# Reshaping an antibody interface with a GNAT family N-acetyltransferase

The starting design is an antibody Fv modelled against a GNAT family N-acetyltransferase from Actinomycetes, possibly a single domain of it.

Target sequence: MSLPDLPATFRQPEPSDRPWWWRLVDVLGVEVAVSAEYADQRFASQGDAESWVGEVWRELADQGVDSVTLFEHDREVYGPMSLRA

Starting design: VH: QVQLVESGGGVVRPGRSLRLSCAASGFTISSYNMNWVRQAPGKGLEWVAYIFRILGMRYYRDSVKGRFTISRDDSKNTLYLQMNSLRTEDTAVYYCARQGIKSYRGRHYPAGMDVWGLGTTVTVSS VL: DIVMTQSPLSLSVTPGEPASISCRSSQSVQDSDGINHLDWYLQKPGHSPQLLIYLGSNRYSGVPDRFSGSGSGTEYTLKISRVEAEDVGVYYCMQNLQTPYTFGQGTKLEIK

This is the structural model for those sequences.
């Protein structure tokens, strides 16, 4: 896991504090439940989000992810991008 | 020596197409994010497009989306900008630029456009 | 789109004197990890742009130490401690926090 859970005595970051994330879908367009180390990833910048998917796209594809879409909060920024290109 | 050289500019009428090339030497183009930046006569700099080094993610300014395509040919170490349906407002000097990369806490961030070409001029006039 | 606004748009400086250029963004270009996604470029007359400062405050290789960048959030400053004749040109800030990347409108620096 890239970000461990913090103790309950610390303020957790709001989802909006790391607004960049990828929607991960299979060939049918249904969201894929990936393993914990790739699940629910949030990023502080567009460049960070891009670097992450560039590093892990094979692992995502191996778990059934067919395409990914980049979001900032609820704004669609890029995609869907096929991992099978 | 690290260098970028643009070519393919010219004078064309609105609605026509041009393809710009940017030949890289001294570094491997596929190791870097690459950008096109333009500058209209007497105006400031305007980012046009970039291509991400991995997976070929491509991003465009809204005014060129659907008309311009950024691409690269790794075997020729060359970046391209295909410009279709050209408009008078596309008149500019076009620069290609290499995006530097800064590693920080195990992650890679864009770090500024550290290598620029000399530019190639595109004039779109009726 | 993140709008970058530079101030002043024109600056006339006596050689040896300091200069300061401000860049304000319409929303923070500092990310939640504290990284400032803000560059400064110089375009000398008749030349292509060149990188001076990246990620808010990092001086690019070969850039004289009289150039410094500072700031956070929505406000950034480029300072030249002692202006020289070779510093003439147009200075641009640019954000690369998110696409589309956007430049300020430019600040023309001239020697008085």
């Amino acid at each position: 896991m890239s970000l461990p859970d913090l103790p309950a005595t610390f303020r957790q970051p709001e989802p909006s504090d790391r607004p960049w994330w990828w929607r991960l879908v299979d060939v049918l367009g249904v969201e894929v439940a990936v393993s914990a180390e790739y699940a629910d990833q949030r990023f502080a910048s567009q460049g960070d989000a891009e670097s992450w998917v560039g590093e892990v796209w094979r692992e995502l594809a191996d778990q059934g992810v067919d395409s990914v879409t980049l979001f900032e909060h609820d704004r669609e920024v890029y995609g869907p991008m096929s991992l099978r290109a | 020596q690290v260098q970028l050289v643009e070519s393919g500019g010219g004078v064309v009428r609105p609605g026509r197409s041009l393809r710009l090339s940017c030949a890289a030497s001294g570094f491997t183009i596929s190791s870097y994010n690459m950008n096109w930046v333009r500058q209209a006569p007497g105006k400031g700099l305007e980012w046009v497009a970039y291509i991400f080094r991995i997976l070929g993610m491509r991003y465009y300014r809204d005014s060129v989306k659907g008309r311009f395509t950024i691409s690269r040919d790794d075997s020729k170490n060359t970046l391209y900008l295909q410009m279709n349906s050209l408009r008078t407002e596309d008149t500019a000097v076009y620069y290609c630029a290499r995006q530097g990369i800064k590693s920080y806490r195990g992650r890679h961030y864009p770090a500024g456009m550290d290598v620029w070409g000399l530019g190639t001029t595109v004039t779109v006039s009726s | 789109d993140i709008v970058m606004t530079q101030s002043p748009l024109s600056l006339s400086v006596t050689p040896g004197e300091p200069a300061s250029i401000s860049c304000r963004s319409s929303q923070s270009v500092q990310d939640s990890d504290g990284i400032n996604h803000l560059d400064w470029y110089l375009q000398k007359p008749g030349h292509s742009p060149q990188l001076l400062i990246y990620l808010g405050s990092n001086r690019y290789s070969g850039v004289p130490d009289r150039f410094s960048g500072s700031g956070s959030g929505t406000e950034y400053t480029l300072k030249i401690s002692r202006v020289e004749a070779e510093d003439v040109g147009v200075y641009y800030c640019m954000q690369n926090l998110q696409t589309p990347y956007t430049f300020g409108q430019g600040t023309k620096l001239e020697i008085k």

Every structure and effect on binding described here is computed, not measured. Numbering is sequential along each chain, and binder residues are labelled heavy or light.

In CDR-H2, heavy Leu55 and Met57 cover a hydrophobic patch formed by target Trp22, Val53, Trp57, Tyr78 and Met81, while heavy Tyr50 and Tyr59 hydrogen-bond to target Glu50. CDR-H3 reaches target Asp48 and Ser51. CDR-L1 lies against target Asp17, Arg18 and Ala44, and CDR-L3 against target Trp20, Ser45 and Gln46. Each design is compared with its parent, the best design so far.

## 1. Light Q98K

Should light Q98K be made, predicted recognition of the target improves greatly. In CDR-L3, the glutamine rests against target Trp20. Lysine keeps that contact, reaches target Gln46 and forms a salt bridge with Glu72, which probably outweighs repulsion from nearby target Arg75. This design becomes the parent.

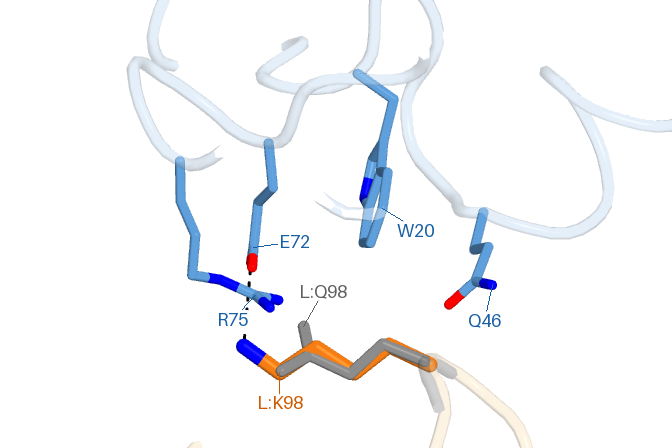
Light Q98K, with the old side chain in gray, the new in orange, and target Trp20, Gln46, Glu72 and Arg75 in blue. In every panel, a dashed line is a polar contact in that particular model; the description keeps to bonds found in a majority of the models.

## 2. Heavy F52S

For heavy F52S, the prediction is much weaker binding. The CDR-H2 phenylalanine lies against target Glu50, which serine only grazes. Heavy Arg53 gains a salt bridge to target Glu55 and heavy Leu55 meets Gly54, but heavy Met57 loses target Glu50 and light Lys98 loses Gln46. In this parent, the losses seem to dominate.

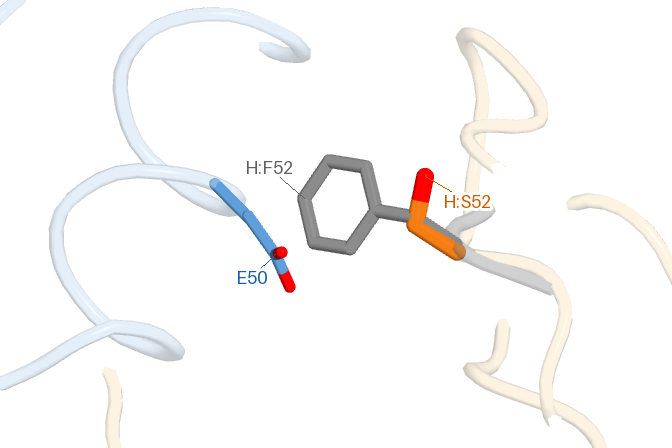
Heavy F52S beside target Glu50, with the old binder laid onto the new pose.

## 3. Heavy Y109K

Heavy Y109K appears to compromise predicted binding. The CDR-H3 tyrosine only skims target Ser45 and Asp48, whereas lysine forms a salt bridge with Asp48. However, heavy Arg107 loses its own bridge to that aspartate, and light Lys98 leaves target Gln46. The new charge may simply displace an existing partner.

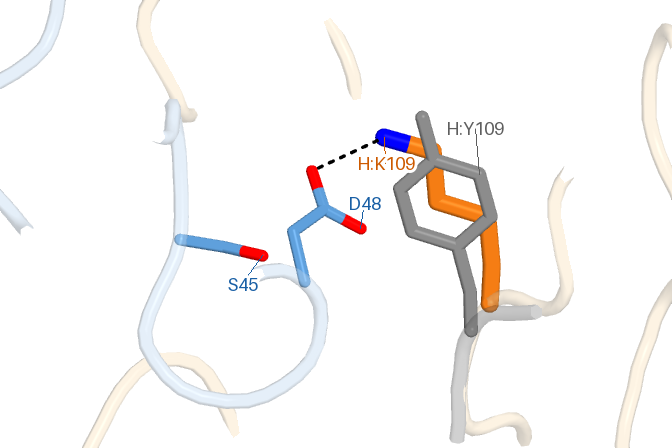
Heavy Y109K with target Ser45 and Asp48.

## 4. Heavy L55F

Consider heavy L55F. Relative to the parent, predicted affinity is lowered. The CDR-H2 leucine touches target Val53, Trp57, Met81 and Leu83. Phenylalanine keeps all but Val53, and light His37 gains contact with target Ser45. A flat ring probably fits this patch less well than a branched side chain.

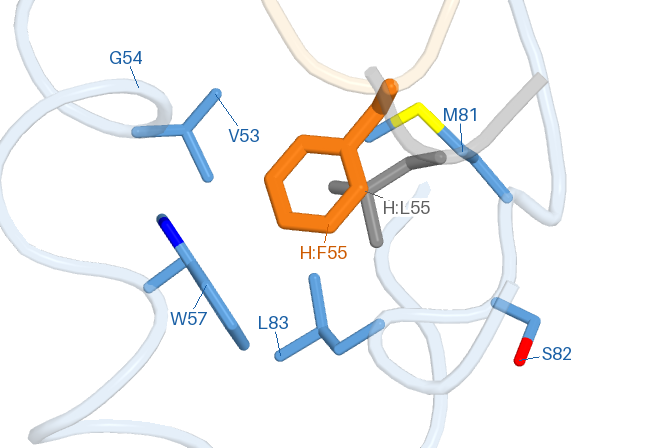
Heavy L55F among target Val53, Trp57, Met81 and Leu83.

## 5. Heavy H108I

Heavy H108I produces far looser modelled binding than the parent. This CDR-H3 histidine hydrogen-bonds to target Glu55 and, through its backbone, to Ser51. Isoleucine makes neither bond and scarcely reaches target Asp48 and Ser51, suggesting that this polar surface needs a hydrogen-bonding partner.

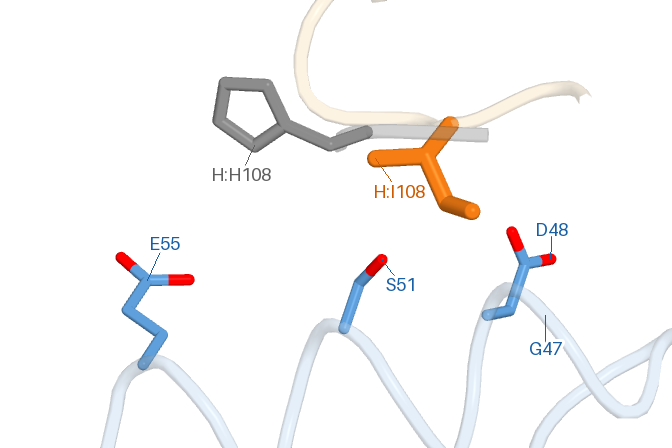
Heavy H108I with target Asp48, Ser51 and Glu55.

## 6. Light S32G

With light S32G in place, the design is predicted to outbind the parent, and replaces it. The CDR-L1 serine touches target Asp17 and hydrogen-bonds to its backbone, while glycine only brushes Asp17 and Ala44. The contacts do not explain the gain, though glycine may let the loop relax.

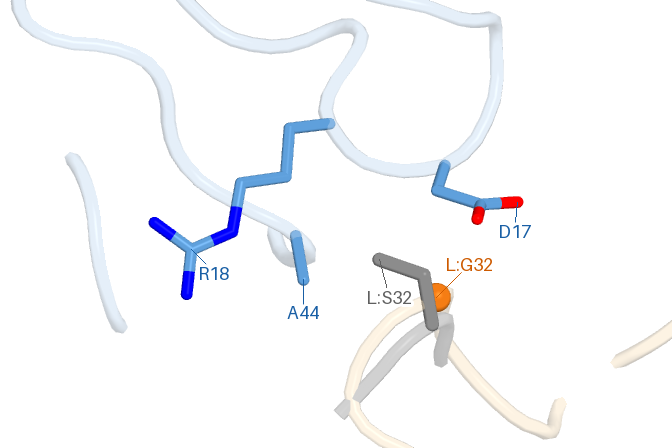
Light S32G near target Asp17, Arg18 and Ala44.

## 7. Heavy Y109L

If heavy Y109L is made, recognition is expected to improve. Tyrosine has no lasting target contact in this parent, whereas leucine settles against target Asp48. Unlike lysine, it does so without costing heavy Arg107 its salt bridge, which may explain the difference. The edit is carried forward.

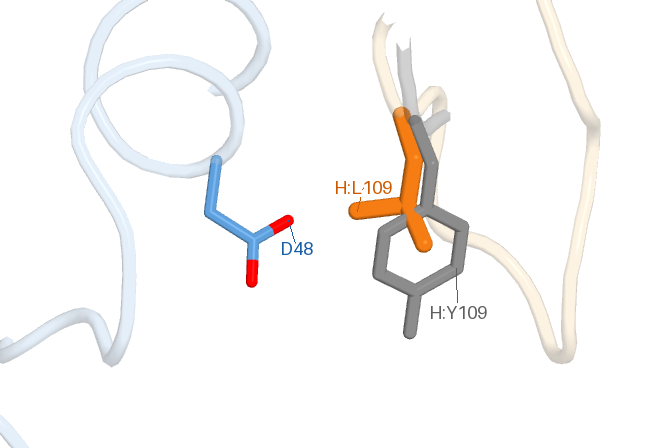
Heavy Y109L beside target Asp48, with the old binder laid onto the new pose.

## 8. Light G32K

For light G32K, the computed verdict is weakened binding. Lysine restores contact with target Asp17, but light Asp31 now lies near the like charge of target Asp48, and heavy Leu55 loses target Leu83. Both serine and lysine trail glycine, so a side chain here may hinder the seating of the loop.

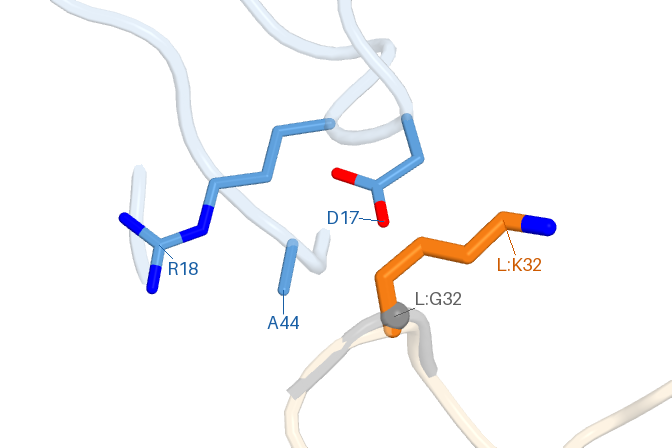
Light G32K near target Asp17, Arg18 and Ala44.

## 9. Light D31M

Light D31M appears to compromise modelled binding severely. Methionine keeps the aspartate's contact with target Ala44 and adds Pro19, and further contacts form with target Phe43 and Asp17. Yet light Asp33 loses its salt bridge to target Arg18, and heavy Leu55 loses target Leu83. The additions apparently cannot repay the disturbance to CDR-L1.

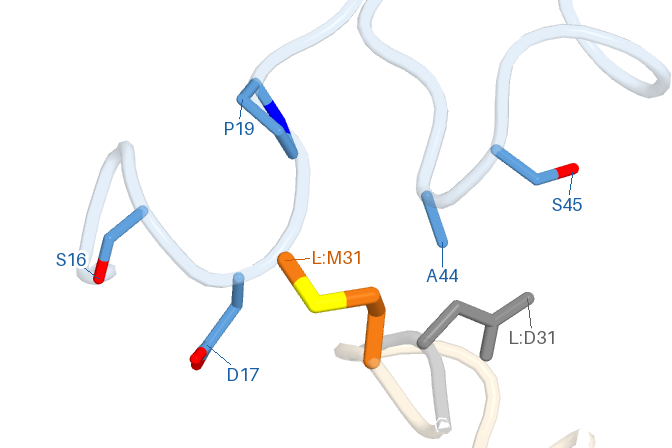
Light D31M with target Asp17, Pro19 and Ala44.

## 10. Heavy R105S

Consider heavy R105S. Predicted affinity is neither appreciably raised nor lowered. Neither residue makes a stable target contact from this CDR-H3 position, so the charge seems dispensable. The parent stays.

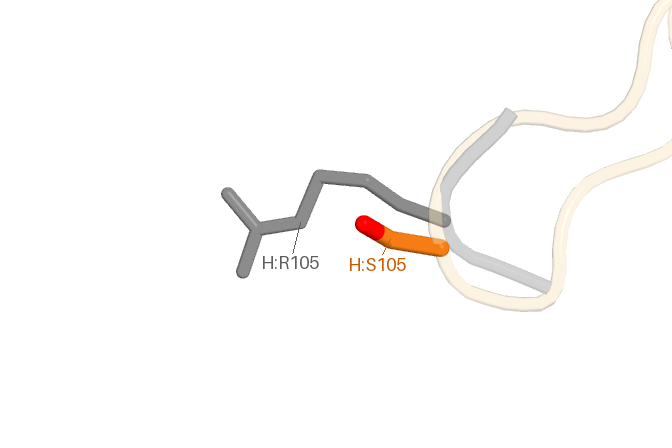
Heavy R105S, with no target residue close enough to draw.

## 11. Heavy M113L

Heavy M113L produces computed binding roughly equivalent to the parent's. Neither side chain engages the target from this part of CDR-H3. Heavy Leu55 loses target Leu83, which suggests that this contact matters little. The edit is not kept.

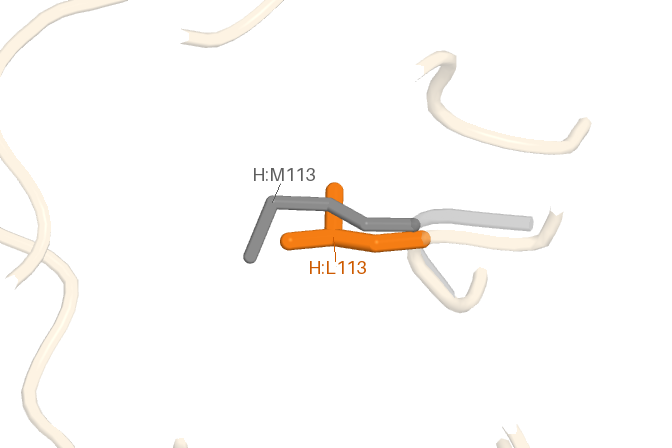
Heavy M113L, with no target residue within drawing range.

## 12. Light K98I

With light K98I in place, the design is predicted to underperform the parent. Isoleucine still touches target Trp20 and removes the like charge near Arg75, but cannot pair with Glu72. This supports the salt bridge as the source of lysine's advantage.

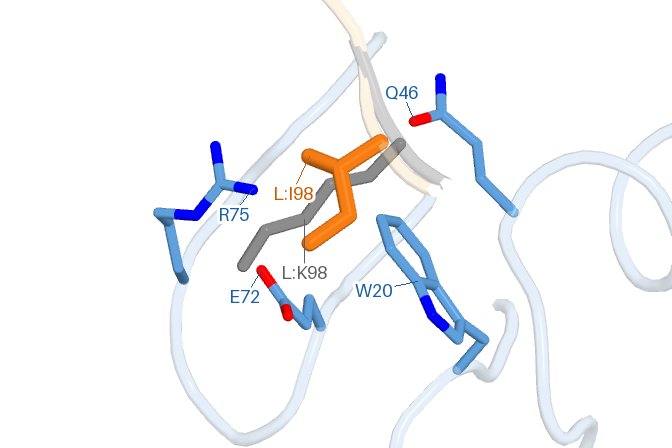
Light K98I with target Trp20, Gln46, Glu72 and Arg75.

## 13. Heavy G56L

Should heavy G56L be made, predicted recognition continues essentially unaltered. Glycine and leucine alike only graze target Tyr78 from CDR-H2, so the added bulk seems to find nothing to grip. The parent is retained.

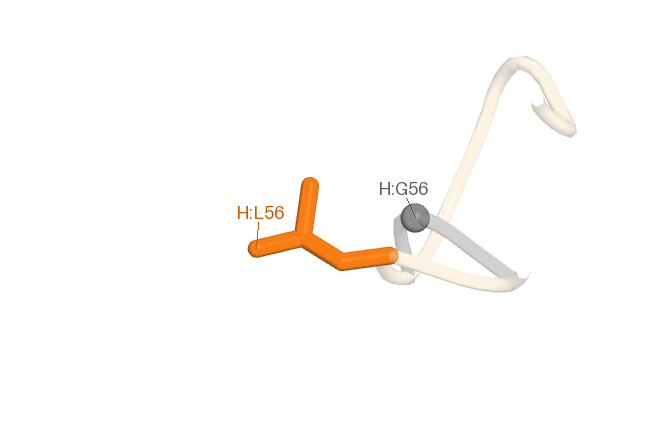
Heavy G56L, with no target residue near enough to show.

## 14. Heavy R58I

For heavy R58I, the prediction is about the same binding as the parent, which stays. In this comparison both CDR-H2 residues make only glancing contact with target Tyr78. The hydrogen bond seen in the starting design uses the arginine's backbone, so its side chain may matter little.

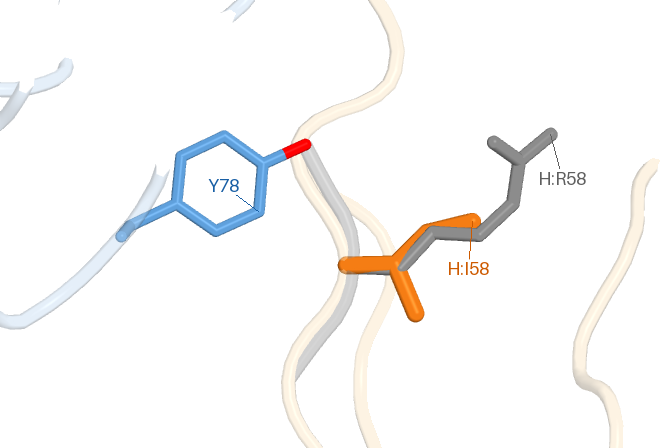
Heavy R58I beside target Tyr78.

## 15. Heavy F52S

On the current parent, heavy F52S appears to boost predicted binding, and it is carried forward. As in design 2, serine gives up packing against target Glu50, while heavy Arg53 bridges to target Glu55 and heavy Leu55 meets Gly54. This time heavy Leu55 loses target Met81, but the losses at heavy Met57 and light Lys98 do not recur. That may explain the reversal: the value of an edit depends on its parent.

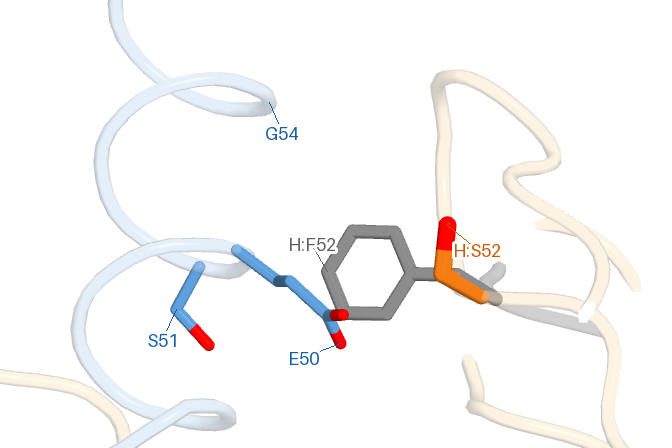
Heavy F52S with target Glu50, Ser51 and Gly54.

## 16. Light D31T

Consider light D31T. Modelled affinity falls relative to the parent. Threonine still touches target Ala44, but light Asp33 loses both that alanine and its salt bridge to target Arg18, although it escapes the like charge of Asp48. Methionine breaks the same bridge, suggesting that light Asp31 helps position light Asp33.

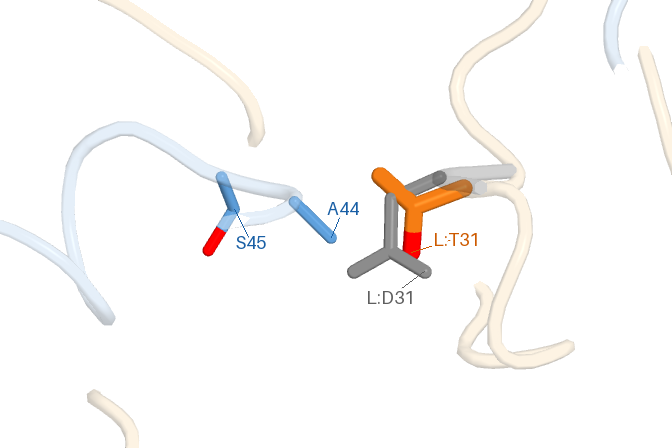
Light D31T with target Ala44 and Ser45.

## 17. Heavy R53G

Heavy R53G produces far looser predicted binding than the parent. The CDR-H2 arginine hydrogen-bonds to target Ser51 and lies against Glu55 in a salt bridge. Glycine has no side chain to do either, a likely cause, but the design cannot be placed reliably on the target and its contacts are unknown.

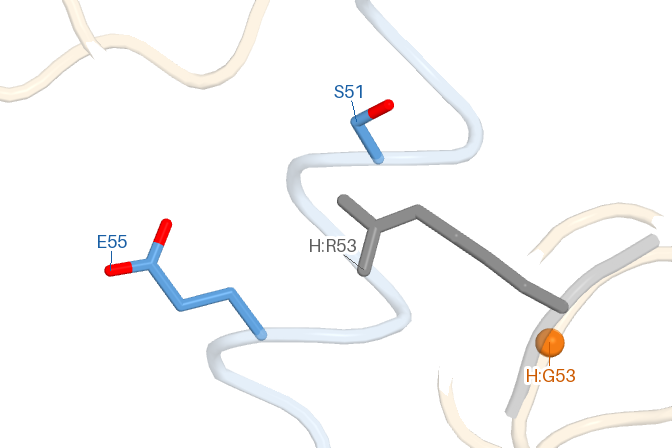
Heavy R53G with target Ser51 and Glu55.

## What the target wants

The best design is design 15, which combines heavy F52S/Y109L with light S32G/Q98K. It is predicted to bind far better than the start, and its interface is modelled with confidence.

Final design: VH: QVQLVESGGGVVRPGRSLRLSCAASGFTISSYNMNWVRQAPGKGLEWVAYISRILGMRYYRDSVKGRFTISRDDSKNTLYLQMNSLRTEDTAVYYCARQGIKSYRGRHLPAGMDVWGLGTTVTVSS VL: DIVMTQSPLSLSVTPGEPASISCRSSQSVQDGDGINHLDWYLQKPGHSPQLLIYLGSNRYSGVPDRFSGSGSGTEYTLKISRVEAEDVGVYYCMQNLKTPYTFGQGTKLEIK

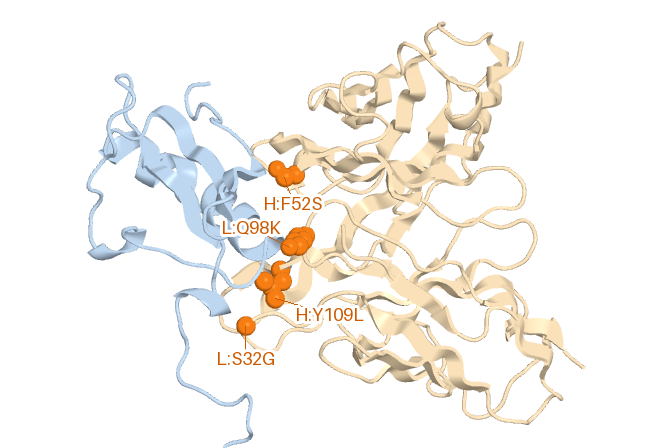
The final complex, with the target in pale blue, the binder in pale orange and side chains that differ from the start as orange spheres.

The predictions favor complementary partners for the target's charged residues: light Lys98 for Glu72, heavy Arg53 and His108 for Glu55, heavy Arg107 for Asp48, and light Asp33, apparently supported by light Asp31, for Arg18. They prefer leucine at heavy 55, on the hydrophobic patch, and at heavy 109. Glycine suits light 32, while serine at heavy 52 helps only in the later parent. Heavy Tyr50, Met57 and Tyr59 and light Leu97 and Thr99 also carry contacts, though no edit tests them.

The predictions disfavor a competing positive charge at heavy 109, an aromatic ring at heavy 55, replacement of light Asp31, and removal of the polar partners of target Glu55 and Glu72. The edits at heavy 56, 58, 105 and 113, whose side chains hardly meet the target, offer little. Above all, they favor adding contacts while leaving existing salt bridges intact.